The starting design was an antibody Fv modelled against replication protein RepA from a Candidatus Aenigmatarchaeota archaeon, with both its heavy chain (HC) and light chain (LC) on the target.

Target sequence, possibly a single domain: MFALRYIPKKISEINSKTDSRIAIVGKVIEQGENSFVLEDDSGKVEIESEEEVELNKTVRVFCSLTENQLKADIVQSLNGFDLNLFNKVKELYNKAGV

Starting Fv: VH: QVQLQQSGPGLVKPSQTLSLTCAISGDSISASKSSWNWIRQSPSRGLEWLGRIYYKSEWVNDYALSVKSRITINPDTSKNQFSLQLNSVTPEDTAVYYCARRESGTRYTLGIWGQGTLVTVSS VL: DIQMTQSPSSLSASVGDRVTITCRASQTIVFFQAWYQQKPGKAPKLLIYAIDNLASGVPSRFSGSGSGTDFTLTISSLQPEDFATYYCQQNLLPYTFGQGTKVEIK

The predicted pose of the binder on its target:
Amino acid sequence: MFALRYIPKKISEINSKTDSRIAIVGKVIEQGENSFVLEDDSGKVEIESEEEVELNKTVRVFCSLTENQLKADIVQSLNGFDLNLFNKVKELYNKAGV
Amino acid sequence: QVQLQQSGPGLVKPSQTLSLTCAISGDSISASKSSWNWIRQSPSRGLEWLGRIYYKSEWVNDYALSVKSRITINPDTSKNQFSLQLNSVTPEDTAVYYCARRESGTRYTLGIWGQGTLVTVSS
Amino acid sequence: DIQMTQSPSSLSASVGDRVTITCRASQTIVFFQAWYQQKPGKAPKLLIYAIDNLASGVPSRFSGSGSGTDFTLTISSLQPEDFATYYCQQNLLPYTFGQGTKVEIK
Repeated sequence: MFALRYIPKKISEINSKTDSRIAIVGKVIEQGENSFVLEDDSGKVEIESEEEVELNKTVRVFCSLTENQLKADIVQSLNGFDLNLFNKVKELYNKAGV
Repeated sequence: QVQLQQSGPGLVKPSQTLSLTCAISGDSISASKSSWNWIRQSPSRGLEWLGRIYYKSEWVNDYALSVKSRITINPDTSKNQFSLQLNSVTPEDTAVYYCARRESGTRYTLGIWGQGTLVTVSS
Repeated sequence: DIQMTQSPSSLSASVGDRVTITCRASQTIVFFQAWYQQKPGKAPKLLIYAIDNLASGVPSRFSGSGSGTDFTLTISSLQPEDFATYYCQQNLLPYTFGQGTKVEIK
């Protein structure tokens, strides 16, 4: 898959009508039968995946969105990543206009 | 054409164990894209999800916090069925109990339901 | 847990009426919202899955819409067999349901 761009999104920013390829950072809070649930500071979303993901790990998930269904294309583990610190830094940049 | 057929007693005394069975036809209980759920319905609480079981390398259970200390859901692969046991029941556990299949391929929907079993908890 | 709140709790309508039932989630739900129909003595029956997808065998007069926290079930022209109780649901564990909306004959 050449020249594909994944747009970074918070879970609450996902728009099923306009989005097709998105990247979401969050914590795995549930493992299901063919899916997992990802949580960030804005919400929760279930992502279809055949691969196991580790519960309570912070991951970046590159997703395809079709017909109101998210499917994981790539799951990237973020070792040592502090989601709370990341969100705080992001919030400070937004307030500063950068 | 998946079908779910429930069985079990409709009257249980307080402090005893509620026990129900759901038989599956048209699908395997160990199917990797399905989970097997129990839901109950009462006038005071409406529809309330109780728990599920599914197979992914091993049997996995998830239970609602409200009943987690009292509930057990078990598979029986030889009979292609799954059970509900709820210990130490009170009159507040009186409800119609449903089994249901959730399938990830249909956007994670409870699409197939059993016929329902009214369980009355009364002396 | 995500709370689902339906409005109204009940309504009276005539055959041929357009009926609208709303549901609000306590948190943003991206796709995993469904609608069910239940008649007395029967199990719930799936009508709408993934917000706006019609389940197999469900008449086209039923439709779903919404996003974020606000979701709507619409029956464009009410039929005699549509007098029932309708439930919204969200499909993230723990699965939760609205309290129901009873649609009665006027």

All structures and binding outcomes here were predicted by computer, and none came from an experiment. Numbering is sequential along each chain, not by an antibody scheme, and residues without an HC or LC label belong to the target.

The HC faced an acidic patch, where HC R52 formed salt bridges with E30 and E33, and HC R102 with E33 and E46. The LC covered a more mixed surface that included I14, V37, V45, L65, N68 and L70. Each mutant was compared with the reference, meaning the best design so far.

The first mutant was HC S35A, at a CDR-H1 serine that only grazed E33. Computed binding went down, and no reliable pose emerged. Losing the hydroxyl beside a carboxylate may have mattered, though so faint a contact explained little.

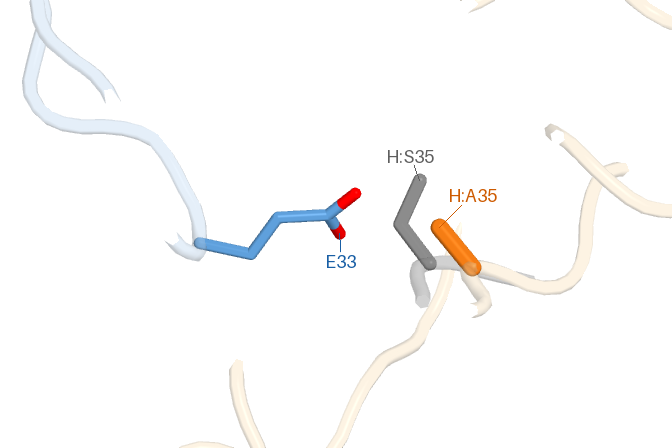
HC S35A beside target E33, with the old side chain gray, the new one orange and target residues blue. The close-ups each come from a single predicted structure, whose polar contacts are dashed; the discussion ignores those that don't recur across predictions.

LC F31P replaced a CDR-L1 phenylalanine that lay against S16, L65, N68, Q69 and L70. It underperformed badly in silico and could not be placed with confidence. Proline probably gave up the ring's broad packing, and may also have distorted the loop.

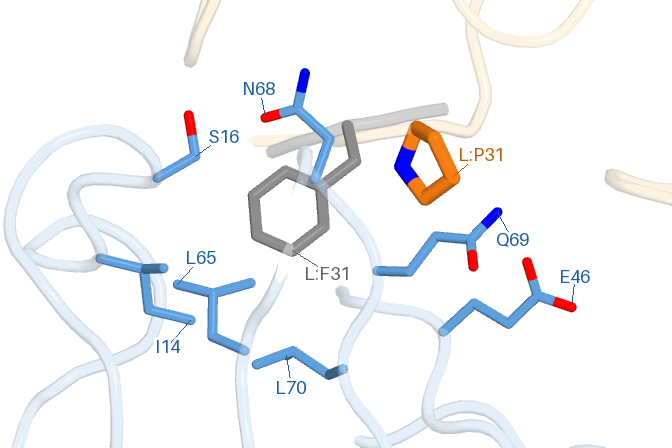
LC F31P with target I14, S16, E46, L65, N68, Q69 and L70.

HC R52N swapped the CDR-H2 arginine bridging E30 and E33 for a short, neutral amide. Computed binding fell, leaving the pose uncertain. Asparagine presumably lacked both the charge and the reach to engage those glutamates.

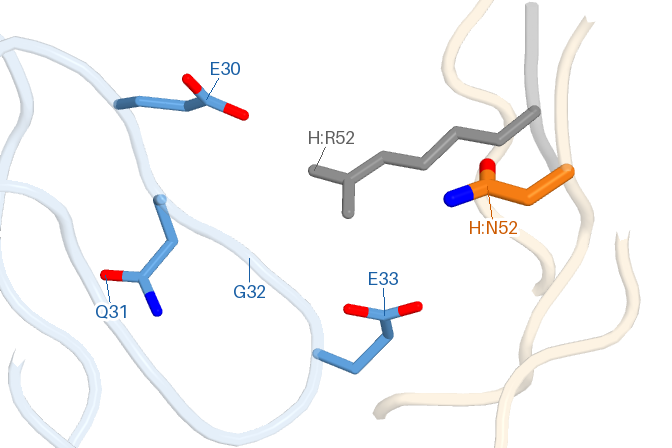
HC R52N with target E30, Q31, G32 and E33.

LC F31E put a carboxylate where the ring had met L65, L70 and their polar neighbours. Computed binding dropped steeply, with no dependable pose. Burying a charge against leucines is costly, and an already acidic target may have added repulsion.

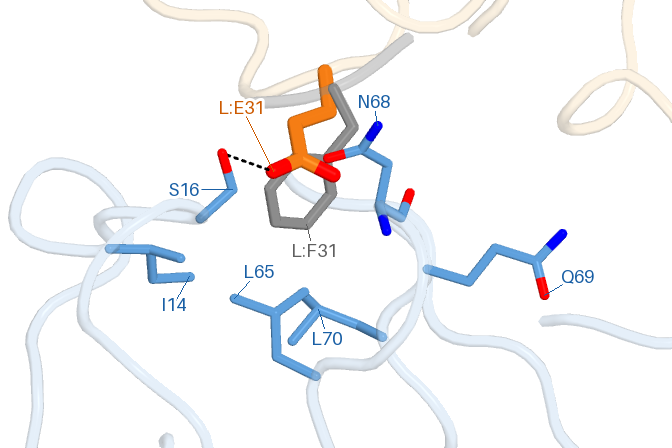
LC F31E among target I14, S16, L65, N68, Q69 and L70.

HC S35R brought a long, positive side chain to the serine at the edge of E33. This mutant underperformed the reference by a wide margin in silico. Its contacts could not be assigned reliably, but arginine may have been too bulky here, however complementary its charge.

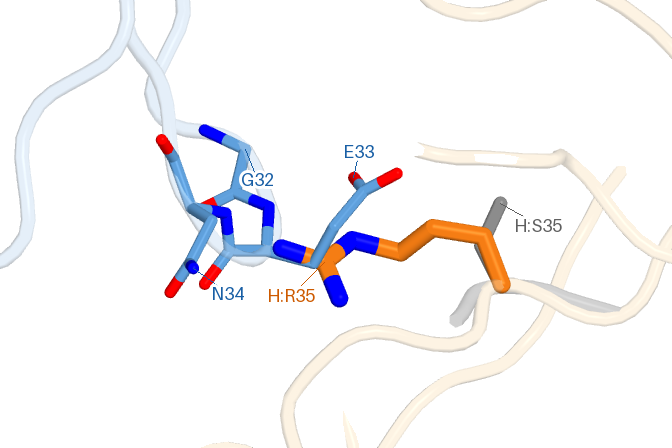
HC S35R laid onto the earlier design's pose, near target G32, E33 and N34.

LC T28F enlarged a CDR-L1 threonine resting on S12. Computed binding was essentially unchanged, so the starting design remained the reference. The phenylalanine still touched only S12, suggesting that the extra bulk found little to grip. Elsewhere, HC K33 met N34, and HC K56 traded a hydrogen bond to the E33 backbone for contact with E52.

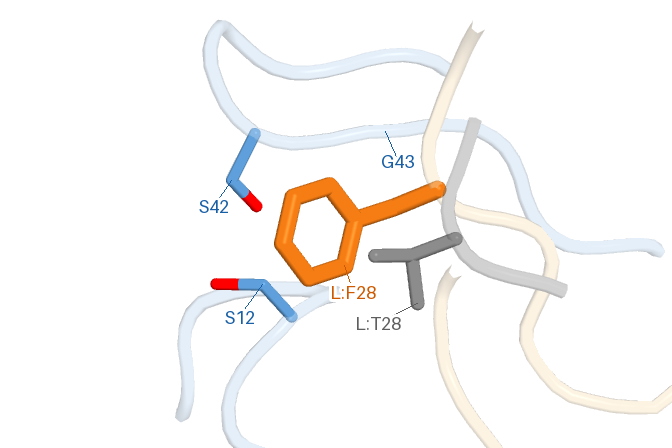
LC T28F with target S12, S42 and G43.

LC F31Y added a hydroxyl to the ring seated against L65 and L70. Computed binding went down, though less than with proline or glutamate. The pose was unreliable, but a plausible reading was that the ring remained useful while the hydroxyl was crowded or poorly solvated.

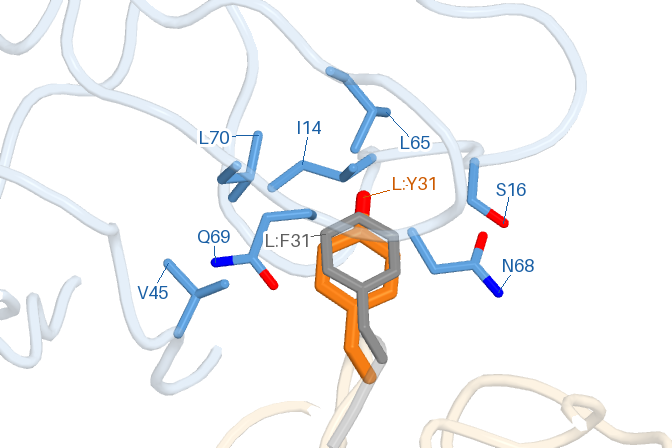
LC F31Y with target I14, S16, V45, L65, N68, Q69 and L70.

LC N53K changed a CDR-L2 asparagine that just brushed N68. It outperformed the starting design in silico and became the reference. The lysine lay against E67 and N68, so it likely helped by extending a positive charge toward the glutamate. Across the interface, HC K33 and HC Y108 picked up N34, while HC Y108 left E46.

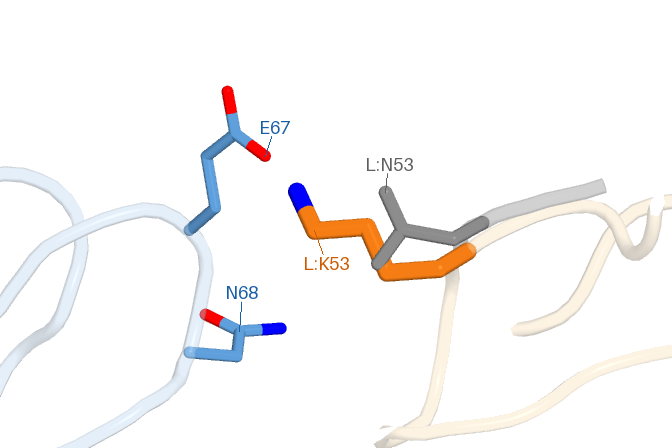
LC N53K beside target E67 and N68.

On that background, LC F31H replaced the phenyl ring, now touching I14, S16, L65, N68 and L70, with an imidazole. Computed binding went down sharply, and no trustworthy pose was found. Aromatic character alone was apparently insufficient, since histidine is smaller and more polar.

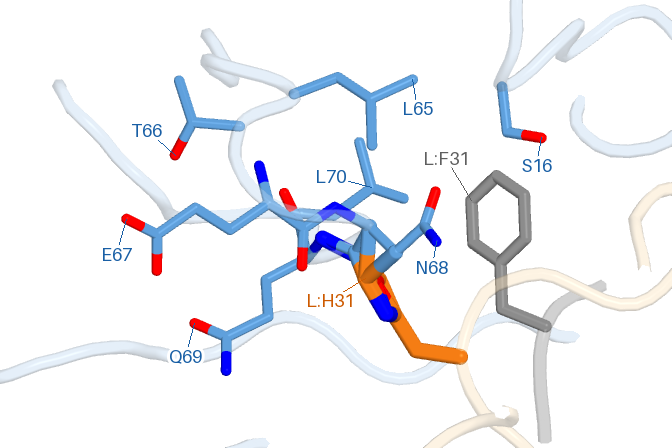
LC F31H with target S16 and the stretch from L65 to L70.

HC S32G removed a CDR-H1 side chain in marginal contact with E33 and N34. The mutant underperformed in silico. Glycine only skimmed E33, HC K33 lost N34, and HC R107 lost its hold on the E67 backbone and Q69. New contacts formed from HC S104 to N34 and from HC T106 to E46 and I47. A more flexible CDR-H1 might have unsettled the neighbouring loop, but the contacts gave no clear cause.

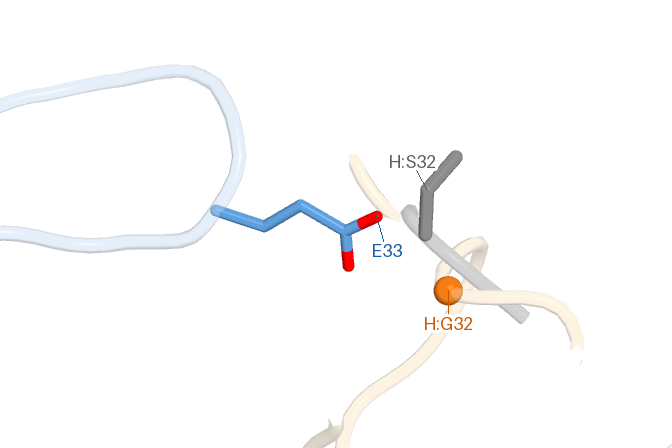
HC S32G near target E33, with the old binder laid onto the new pose.

HC Y108D altered a CDR-H3 tyrosine that sat against E33, N34 and E48, hydrogen bonding to E48 and the N34 backbone. A large fall in computed binding followed, with no convincing pose. Aspartate probably sacrificed the packing while placing a negative charge among glutamates.

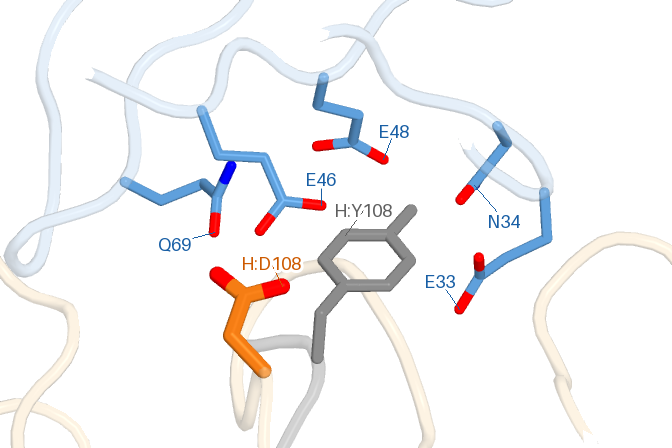
HC Y108D with target E33, N34, E46, E48 and Q69.

HC Y108W offered a larger ring to the same E33, N34 and E48 surface. It underperformed in silico, although less severely than aspartate. Tryptophan kept contact with E33 and N34 but lost E48 and the hydrogen bonds, suggesting that tyrosine's shape and hydroxyl both counted.

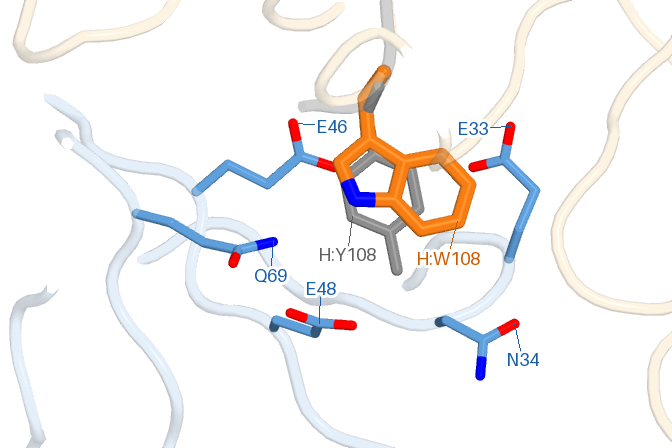
HC Y108W with target E33, N34, E46, E48 and Q69.

HC Y54F took the hydroxyl off a CDR-H2 tyrosine that hydrogen bonded to the Q31 backbone and covered G32 and E33. Computed binding went up, and the mutation joined LC N53K in the reference. The ring stayed on G32 and E33, HC S35 settled against E33, and LC F32 lost contact with V45. The old hydrogen bond may not have repaid the cost of stripping water from the hydroxyl.

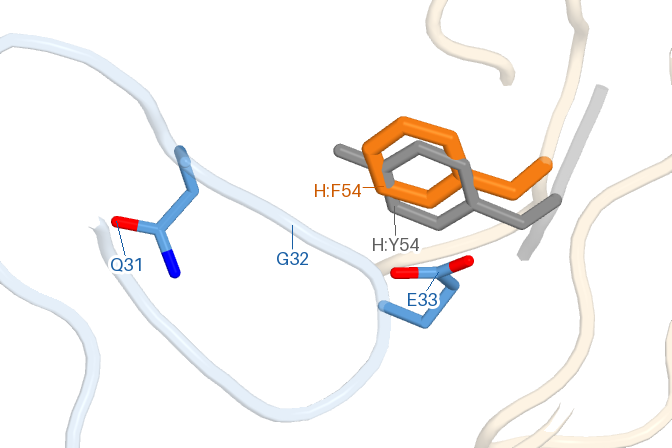
HC Y54F over target Q31, G32 and E33.

HC S35T added a methyl group to a serine that by then both touched E33 and hydrogen bonded to it. Computed binding declined. Threonine kept the contact without the bond, HC Y108 lost its hydrogen bond to E48, and LC F32 regained V45. Taken with alanine and arginine, this pointed to a tight site suited to a small, unbranched, polar residue.

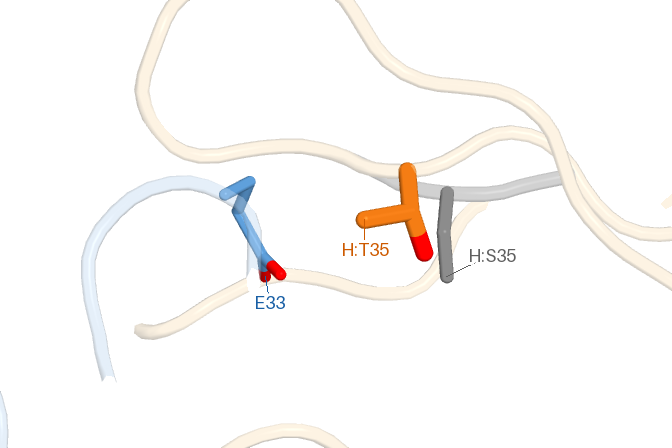
HC S35T beside target E33.

LC F32N exchanged a CDR-L1 phenylalanine lying against E46 for a small amide. It outperformed the reference in silico and was kept. Asparagine hydrogen bonded to E46, likely making a better partner for a carboxylate than a nonpolar ring had been. The gain came even though HC S35 lost its contacts with E33 and HC S57 its hydrogen bond to E52.

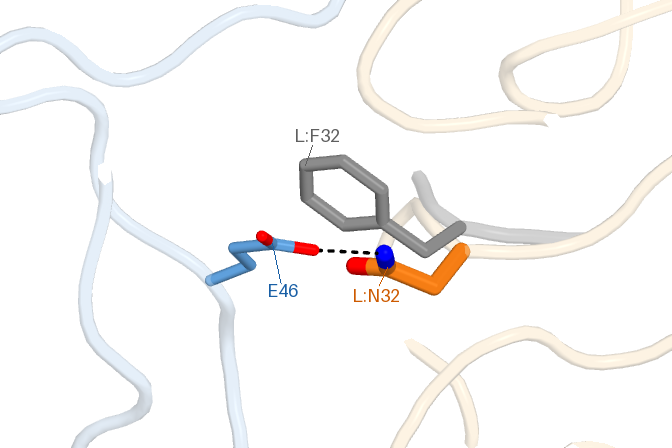
LC F32N beside target E46.

The best design overall combined HC Y54F with LC F32N/N53K. It far outperformed the starting Fv in silico, and its interface was predicted with confidence.

Final Fv: VH: QVQLQQSGPGLVKPSQTLSLTCAISGDSISASKSSWNWIRQSPSRGLEWLGRIFYKSEWVNDYALSVKSRITINPDTSKNQFSLQLNSVTPEDTAVYYCARRESGTRYTLGIWGQGTLVTVSS VL: DIQMTQSPSSLSASVGDRVTITCRASQTIVFNQAWYQQKPGKAPKLLIYAIDKLASGVPSRFSGSGSGTDFTLTISSLQPEDFATYYCQQNLLPYTFGQGTKVEIK

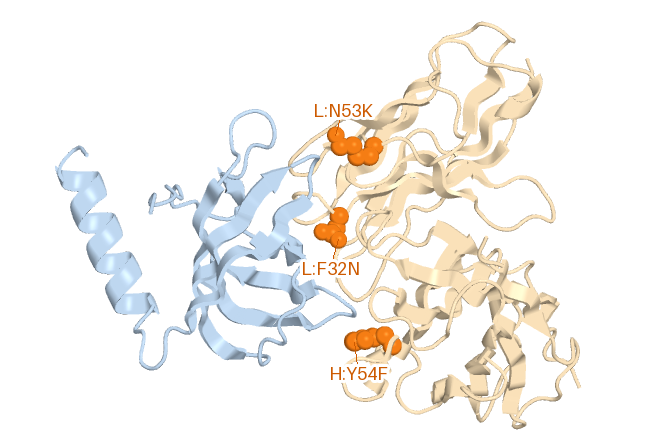
The whole final complex, with the target pale blue, the binder pale orange and side chains that differ from the start as orange spheres.

For this target, the predictions favored positive side chains with room to reach the glutamates: HC R52 at E30 and E33, HC R102 at E33 and E46, and LC K53, which formed a salt bridge with E67 in the final model. They also favored specific rings, namely phenylalanine at LC 31 against I14, L65 and L70, tyrosine at HC 108 along E33, N34 and E48, and phenylalanine at HC 54 over G32 and E33. At LC 32, facing E46, a small hydrogen bond donor was preferred to a ring.

The changes to avoid, by the same predictions, were polar residues or proline at LC 31, aspartate or tryptophan at HC 108, and a short neutral residue at HC 52. The serines at HC 32 and HC 35 beat every replacement tried despite their modest contacts, while extra bulk at LC 28 brought no computed benefit.